The target is a bacterial YaeQ family protein.

Target sequence: MALKSIIFKANLAIADIDHGYYADHALTLARHPSETDERMMVRLAALALQAHELHDTCGGDGTLAFGAGLSDPDDPDASLTDFTGRKRLWIEVGQPEDKPLSKACSKADSVIVYAFNHAAEVWWKGIENKLSRLDRLQVWRVPTEAAQALAGLAERSMQLQATIQEGVLTLGSNRGAVDIECVRWK

Starting binder sequence: DDDDEEEREPFFSFMFQFLFGQAEGLMKKFEKLKKKGKPIDDKDYKEFKELFEELEENAKKGGYPSEEQFRRMARLMRKLRREFRKQ

Modelled complex:
């Protein structure tokens, strides 16, 4: 029996002070039963941090979207695609392997990994040298406690506000607020 | 409606109203800690409370927060959330 994804809706109001980007987004996320609320919310936080690129690289003409969240090497966890179909941004969360990342770098102008959970540092130590030649790749570390707290914001219909200032994302709703300060590894 | 400033003022007002609600909740949490006699770093909390009251008074007059005030409030709230987590 095939497992069906659960559909989450998010209205995300973004005040990105660092990039001067102020916009609302109505988003749909499909969460497969194998994906945790934590991972799904890390995808949402990553998209919020990168949403300014819709204006900065696409002139407002593009689509911010989520993939299925299954770590499929052909399906980004989140993405920005311009109106010509060109993949401007490819986002992966977790601990992806080097060959899928190299493939993503051939398909998108910029690839960004948001590594989270306790395994992130062991993963990075094991893969860092293999990734060093990927010039289109950035790697960021999401603090473990922040990623865990993000799960507490998940619900089927979310009203979210994101404030980005001095490199810190505050993501909030009626359920609480989480401060996320990612550290750049690459 | 023809003025970009007026369209952006409702967006900033909406964003600030959300932040203001979160600020009020955080202030109540800190006042509860003070009532229990818990040690609190008063400097950042005092500055936060003064800014909150200033913006609340301005809102009663129909005023909008400036970008600087929004930025300052967001920063103070982040510091206070860190302080609260240490409790």
């Amino acid at each position: 029996m095939a497992l069906k994804s659960i559909i989450f809706k998010a209205n995300l109001a973004i005040a990105d002070i660092d990039h001067g980007y102020y916009a609302d987004h109505a988003l749909t996320l499909a969460r497969h039963p194998s994906e945790t609320d934590e991972r799904m919310m890390v995808r949402l936080a990553a998209l919020a941090l990168q949403a300014h690129e819709l204006h900065d690289t696409c002139g407002g003409d593009g689509t911010l979207a989520f993939g299925a969240g299954l770590s499929d090497p052909d399906d980004p966890d989140a993405s920005l695609t311009d109106f010509t179909g060109r993949k401007r941004l490819w986002i992966e969360v977790g601990q992806p392997e080097d060959k899928p990342l190299s493939k993503a770098c051939s398909k998108a102008d910029s690839v960004i990994v948001y590594a989270f959970n306790h395994a992130a540092e062991v993963w990075w130590k094991g893969i860092e040298n293999k990734l060093s030649r990927l010039d289109r790749l950035q790697v960021w570390r999401v603090p473990t406690e922040a990623a865990q707290a993000l799960a507490g914001l998940a619900e089927r219909s979310m009203q979210l506000q994101a404030t980005i200032q001095e490199g810190v994302l505050t993501l909030g709703s009626n359920r609480g607020a989480v401060d996320i300060e990612c550290v750049r590894w690459k | 409606d023809d003025d970009d400033e007026e369209e952006r003022e409702p967006f900033f007002s909406f964003m600030f109203q959300f932040l203001f609600g979160q600020a009020e909740g955080l202030m109540k949490k800190f006042e509860k800690l003070k009532k229990k006699g818990k040690p609190i770093d008063d400097k950042d909390y005092k500055e936060f409370k003064e800014l909150f009251e200033e913006l609340e008074e301005n809102a009663k007059k129909g005023g909008y927060p400036s970008e600087e005030q929004f930025r300052r409030m967001a920063r103070l709230m982040r510091k206070l959330r860190r302080e609260f987590r240490k409790q």

Every structure and every effect on binding described here is a computer prediction, and none has been measured.

Problem: The starting binder, our parent sequence until a variant betters it, has no reliable pose on the target, so its Q22 in helix 1 has no known partners. Is Q22A likely to make the binder stickier?

Solution: No, likely less sticky. The variant also lacks a reliable pose, so contacts cannot explain the drop. Q22 stays.

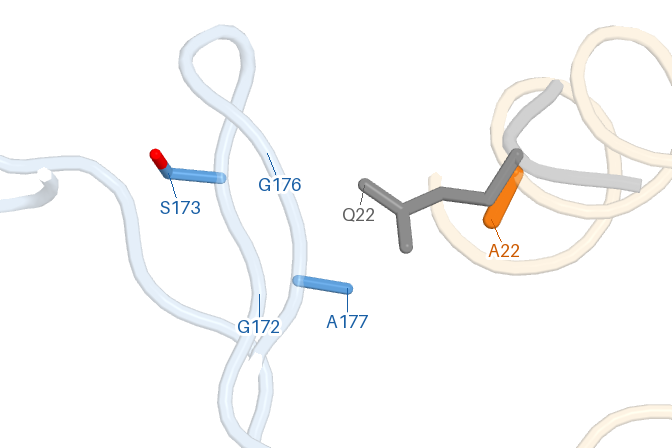
Q22A near target G172, S173, G176 and A177, with the old side chain gray, the new one orange and target residues blue. In every panel, a dashed line is a polar contact in that particular model; the text goes by what most predictions agree on, which may be fewer bonds.

Problem: Binder F14, also in helix 1, likewise has no known partners. If F14K were made, would you expect a stronger or weaker binder?

Solution: Stronger, by prediction. The binder now settles into a pose, with K14 forming a salt bridge to target D24. A positive charge opposite that acidic strand residue may help locate the helix. This variant becomes the parent sequence.

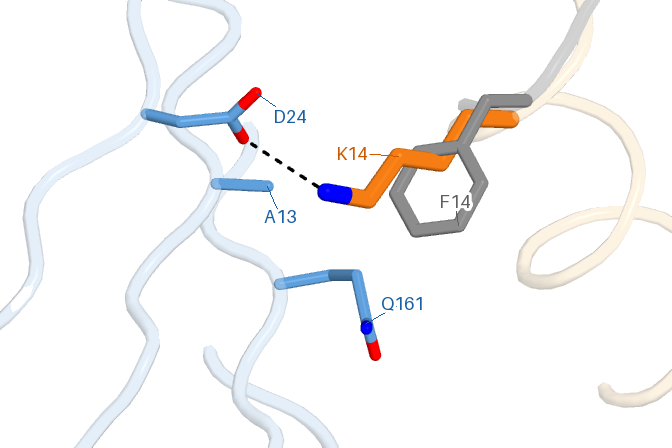
F14K with target A13, D24 and Q161.

Problem: Binder P10 in helix 1 and E67 in helix 3 have no stable partners, while Q22 grazes target S173, G176 and A177. On a budget that covers only improved binding, does P10E+Q22R+E67F qualify?

Solution: It qualifies; predicted binding goes up. R22 hydrogen-bonds to target Q161 and lies against G172, which binder F18 no longer touches. F67 packs against target Y22, and E10 stays free. Arginine's reach and the new aromatic contact may both help, though their effects cannot be separated. All three replacements are carried forward.

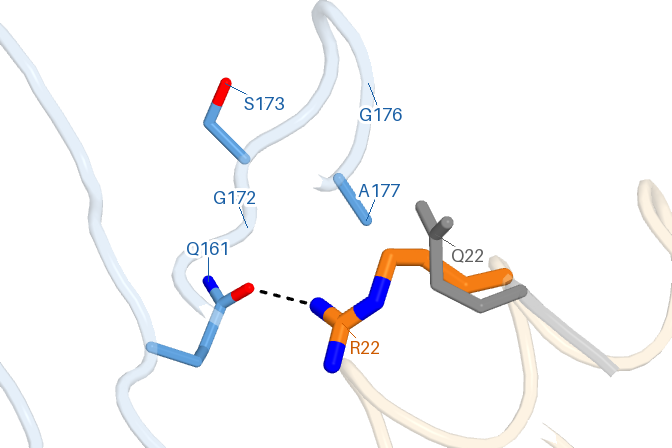
Q22R with target Q161, G172, S173 and A177.

Problem: Binder R22 now engages target Q161 and G172. Is R22L likely to make the binder stickier?

Solution: No, likely less sticky. L22 rests on target A177, and binder R82 gains a salt bridge to target E181. Leucine's side chain cannot hydrogen-bond to Q161, and that loss probably outweighs the gains. R22 stays.

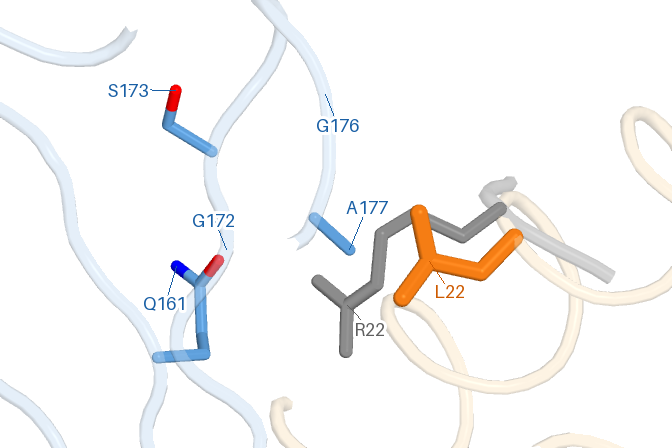
R22L with target Q161, G172 and A177.

Problem: Binder F11 in helix 1 nestles among target A13, I14, Y22, A23 and D24. R78 in helix 3 pairs with target E166 and leans on V168. Would you expect F11Y+R78Y to give a stronger or weaker binder?

Solution: Much weaker in the prediction, with no dependable pose. An added hydroxyl may crowd the site of F11, and tyrosine at 78 cannot form the salt bridge. Either could be responsible, and neither is kept.

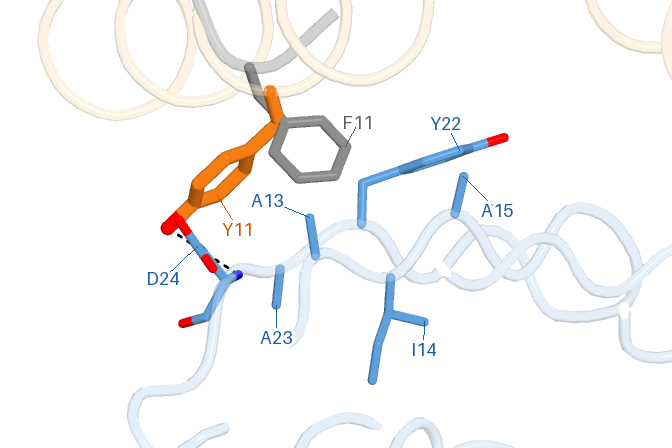
F11Y with target A13, I14, Y22, A23 and D24.

Problem: Binder R71 in helix 3 lies against target I17 and shares a backbone hydrogen bond with Q165. If only improvements can be funded, does R71K qualify?

Solution: It qualifies; computed binding rises. K71 keeps the same contacts, so they do not explain the gain, although the slimmer lysine may fit more easily beside I17. K71 joins the parent sequence.

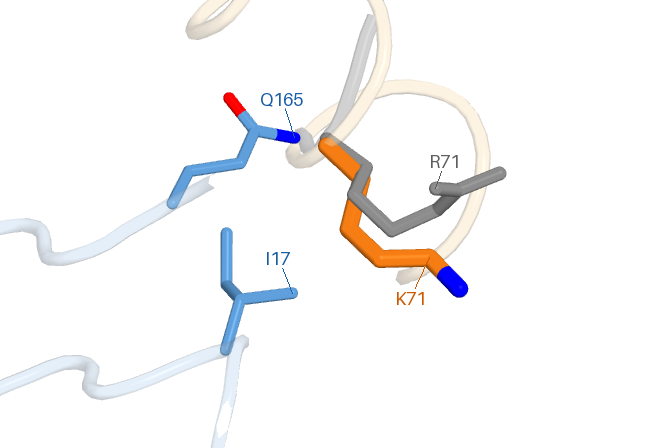
R71K with target I17 and Q165.

Problem: Binder F12 in helix 1 packs against target Y22. Is F12L likely to make the binder stickier?

Solution: Yes, likely stickier. L12 still meets target Y22, now joined there by binder R8, while binder M15 replaces F70 against target A15. The smaller side chain may let helix 1 seat better, even though the salt bridge from K14 to target D24 disappears. L12 is carried forward.

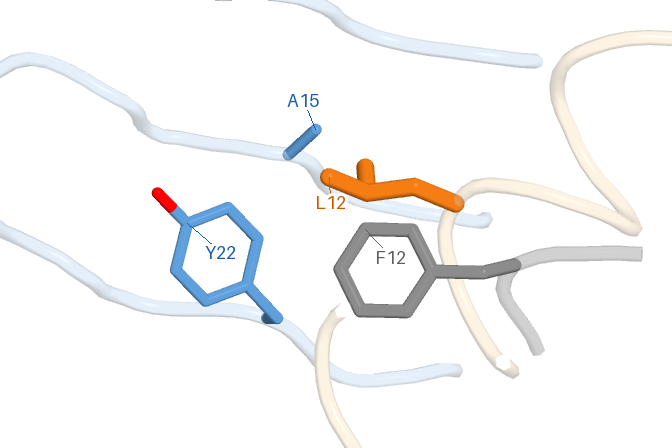
F12L with target A15 and Y22.

Problem: Binder R8 in helix 1 now rests on target Y22. With R8M, would you expect a stronger or weaker binder?

Solution: Weaker, as modelled. M8 finds no lasting partner, and L12 also leaves target Y22. Binder K14 regains target D24 and F70 regains A15, but apparently neither makes up for uncovering the tyrosine. R8 stays.

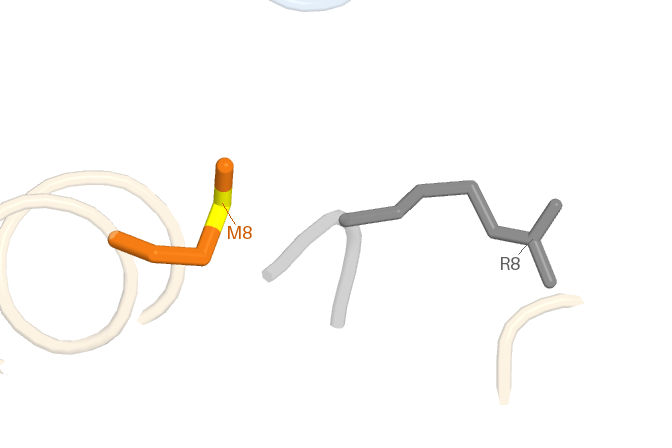
R8M, with the old binder laid onto the new pose and no target residue close enough to draw.

Problem: Binder F18 in helix 1 covers target Q161. In helix 3, R78 hydrogen-bonds to target Q165, pairs with E166 and touches V168 and D179, while R85 forms a salt bridge to D179. Does F18H+R78W+R85K earn a place in a budget reserved for better binders?

Solution: It doesn't; predicted binding falls sharply, and no reliable pose remains. Tryptophan's bulk and lack of charge make it a plausible culprit beside target E166, but the other replacements could contribute. The parent sequence stands.

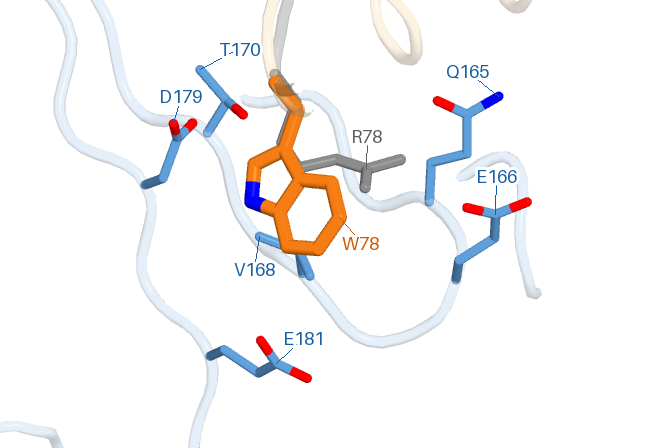
R78W, with the variant laid onto the earlier design's pose, near target Q165, E166, V168 and D179.

Problem: Binder D3, at the start of helix 1, has no regular contact with the target. Is D3A likely to make the binder stickier?

Solution: No, likely about unchanged. A3 is also out of contact, which probably explains the indifference, although binder R78 adds some packing against target Q165. D3 stays.

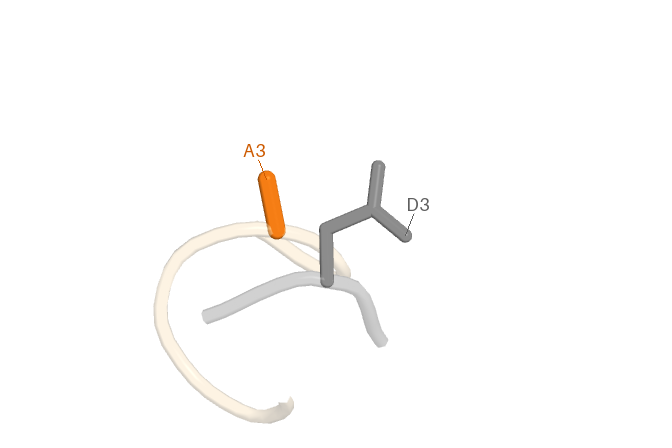
D3A, with no target residue close enough to draw.

Problem: In the current parent sequence, binder F67 in helix 3 lies against target I17. Would you expect F67V to bind more strongly or more weakly?

Solution: More weakly, by prediction. V67 has no stable partner, and binder R78 stops packing against target D179. Valine is hydrophobic but probably too short to reach I17. F67 stays.

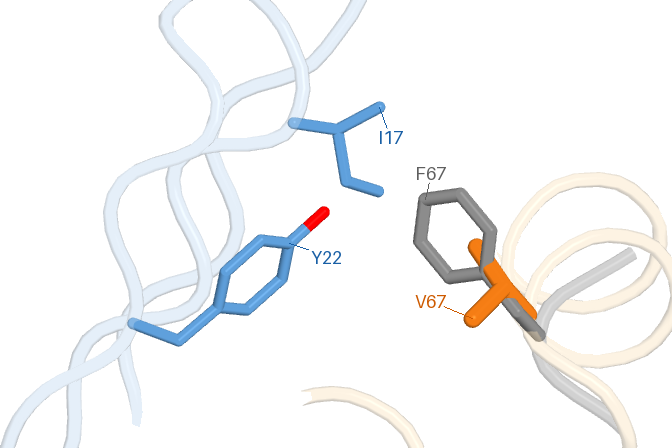
F67V with target I17 and Y22.

Problem: Binder F70 in helix 3 only brushes target T163. With money for improved binders alone, does F70Y qualify?

Solution: It doesn't; predicted binding is essentially flat. The new hydroxyl hydrogen-bonds to target T163, but binder R75 loses its backbone hydrogen bond with target Q165, and the two may cancel. F70 stays.

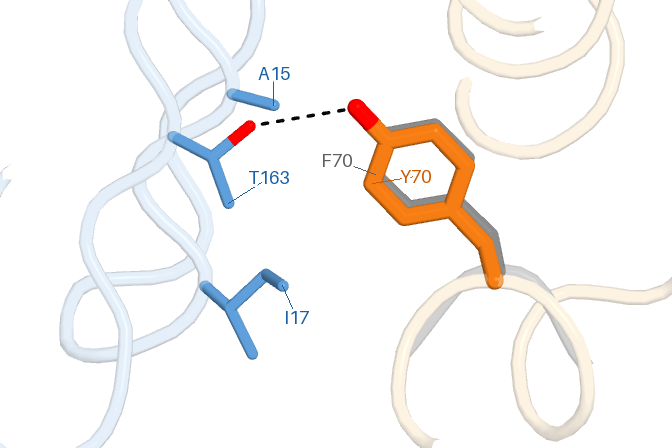
F70Y with target A15, I17 and T163.

Problem: Binder R81 in helix 3 hydrogen-bonds to target T170 and forms a salt bridge with D179. Is R81V likely to make the binder stickier?

Solution: No, likely far less sticky, and the pose becomes uncertain. A short, nonpolar valine can supply neither interaction. Since it is the only replacement, this suggests that R81 is an anchor, and the arginine stays.

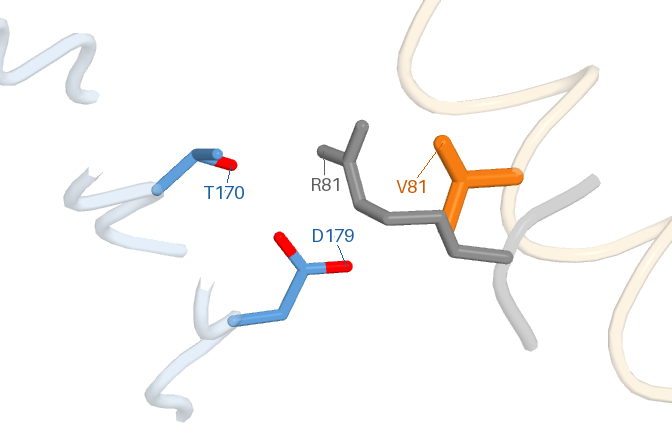
R81V with target T170 and D179.

Problem: Binder F70 skims target T163. R75, also in helix 3, packs and forms a salt bridge with target E166, and shares a backbone hydrogen bond with Q165. Would you expect F70R+R75M to be stronger or weaker?

Solution: Far weaker in the prediction, with no trustworthy pose. Methionine removes a charge opposite target E166, while arginine brings one near the nonpolar A15 and I17. Either might do the damage, and both are dropped.

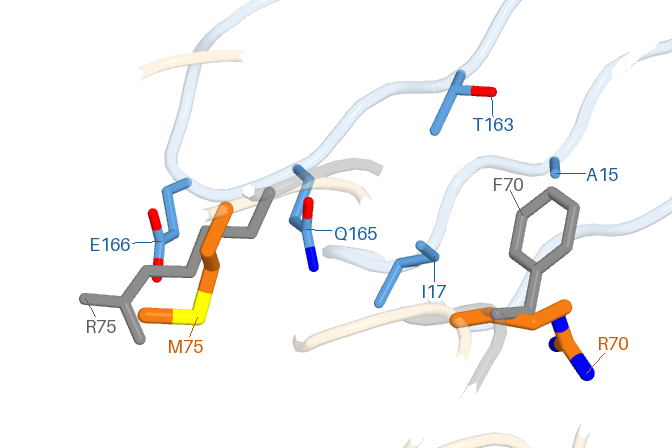
F70R+R75M, with the variant laid onto the earlier design's pose, near target A15, I17, T163, Q165 and E166.

Problem: Binder K71 touches target I17 and has its backbone hydrogen bond with Q165. Does K71M qualify for a budget limited to gains in binding?

Solution: It doesn't; computed binding goes down. M71 keeps both contacts, but binder R75 loses its backbone hydrogen bond with target Q165. Arginine also trails lysine here, so perhaps the site prefers a side chain that is both slim and charged. K71 stays.

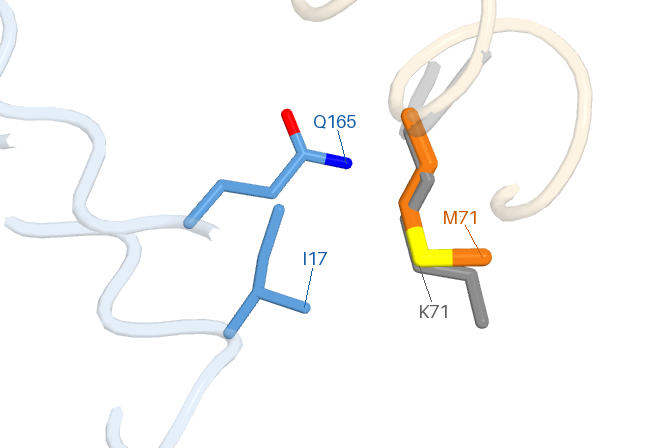
K71M with target I17 and Q165.

Problem: Binder L12 sits against target Y22, and R78 engages target Q165, E166, V168 and D179. Is L12V+R78N likely to make the binder stickier?

Solution: No, likely much less sticky, with no settled pose. Both side chains get shorter, and asparagine cannot form the salt bridge to target E166. Every variant lacking R78 has fared badly, which points to that residue, but each carries other replacements too. The parent sequence stands.

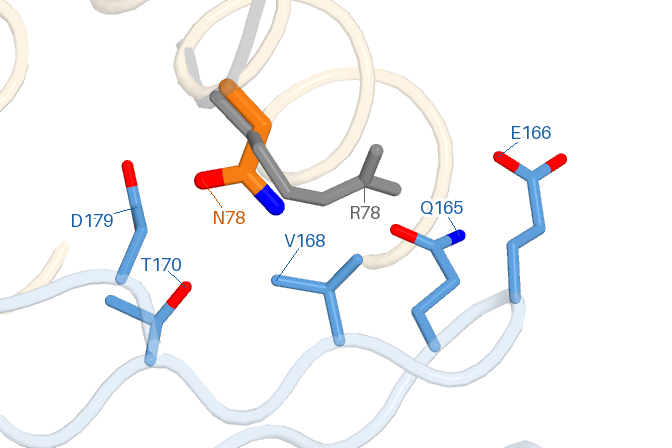
R78N, with the variant laid onto the earlier design's pose, near target Q165, E166, V168 and D179.

Problem: Binder F67 still packs against target I17. If F67K were made, would you expect a stronger or weaker binder?

Solution: Much weaker, as computed. K67 holds no stable contact. Binder F70 takes over target A15 from M15, and R75 loses its backbone hydrogen bond with target Q165. Taken with the valine result, this suggests that position 67 needs both size and hydrophobicity. F67 stays.

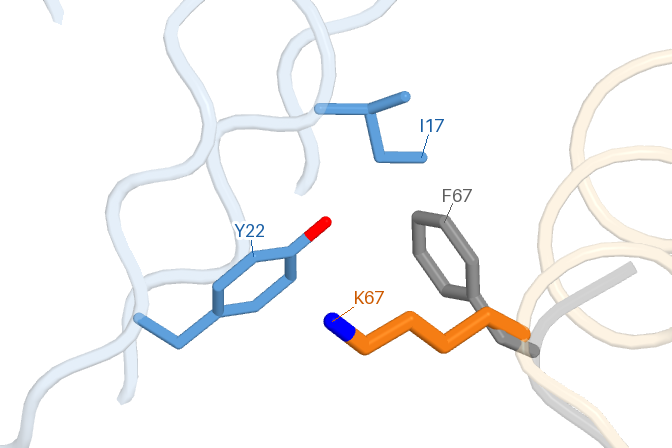
F67K with target I17 and Y22.

Problem: In helix 3, binder A74 hardly reaches target T163 and Q165, and L80 has no stable target partner. If the budget covers only better binders, does A74V+L80M qualify?

Solution: It qualifies; predicted binding goes up. V74 packs against target T163 and Q165, while M80 stays out of contact. Binder M15 gains target I14 and F70 gains A15, though R78 stops packing against D179. Valine filling a gap is the likeliest reason, but an indirect effect of M80 cannot be excluded. Both are kept.

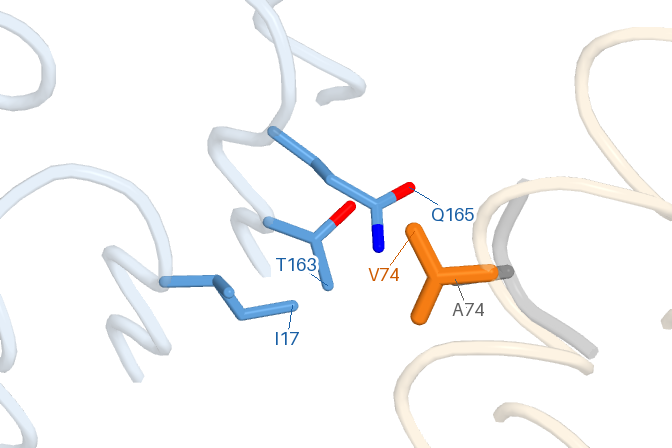
A74V with target I17, T163 and Q165.

That variant is the best overall, with a confidently modelled interface and far better predicted binding than the start. It carries P10E+F12L+F14K+Q22R+E67F+R71K+A74V+L80M.

Final binder sequence: DDDDEEEREEFLSKMFQFLFGRAEGLMKKFEKLKKKGKPIDDKDYKEFKELFEELEENAKKGGYPSFEQFKRMVRLMRKMRREFRKQ

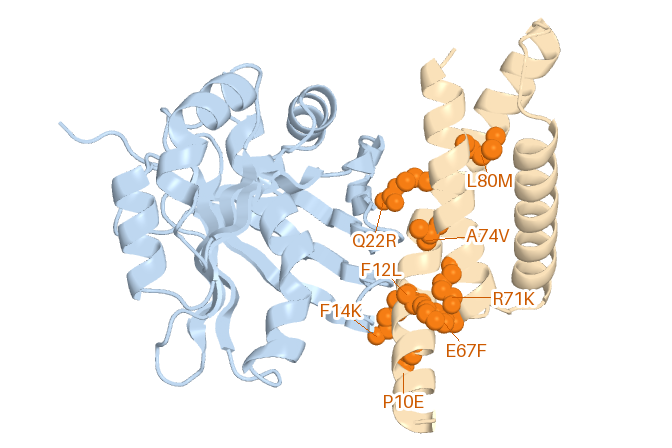
The whole final complex, with the target pale blue, the binder pale orange and the side chains that differ from the start as orange spheres.

The predictions favor a binder that lays helices 1 and 3 across the target's strands, with hydrophobic side chains over the patch around target A13, I14, A15, I17 and Y22. Binder F11 and M15 cover the strands there, R8, L12 and a large nonpolar F67 gather around target Y22, and F70 and a slim, charged K71 meet I17. Nearby, a compact V74 fits against target T163 and Q165, while F18 and the long, hydrogen-bonding R22 engage target Q161.

Toward the target's acidic residues, the predictions favor long, positive side chains: binder R75 and R78 for E166, and R81 and R85 for D179. The evidence is clearest for R81, which also hydrogen-bonds to target T170 and is the only one of these replaced alone.

They disfavor stripping those charges, putting a small or charged residue at binder position 67, and trading R8, R22 or K71 for a nonpolar side chain. An extra hydrogen bond or salt bridge is no guarantee of better predicted binding when other contacts are lost along the way.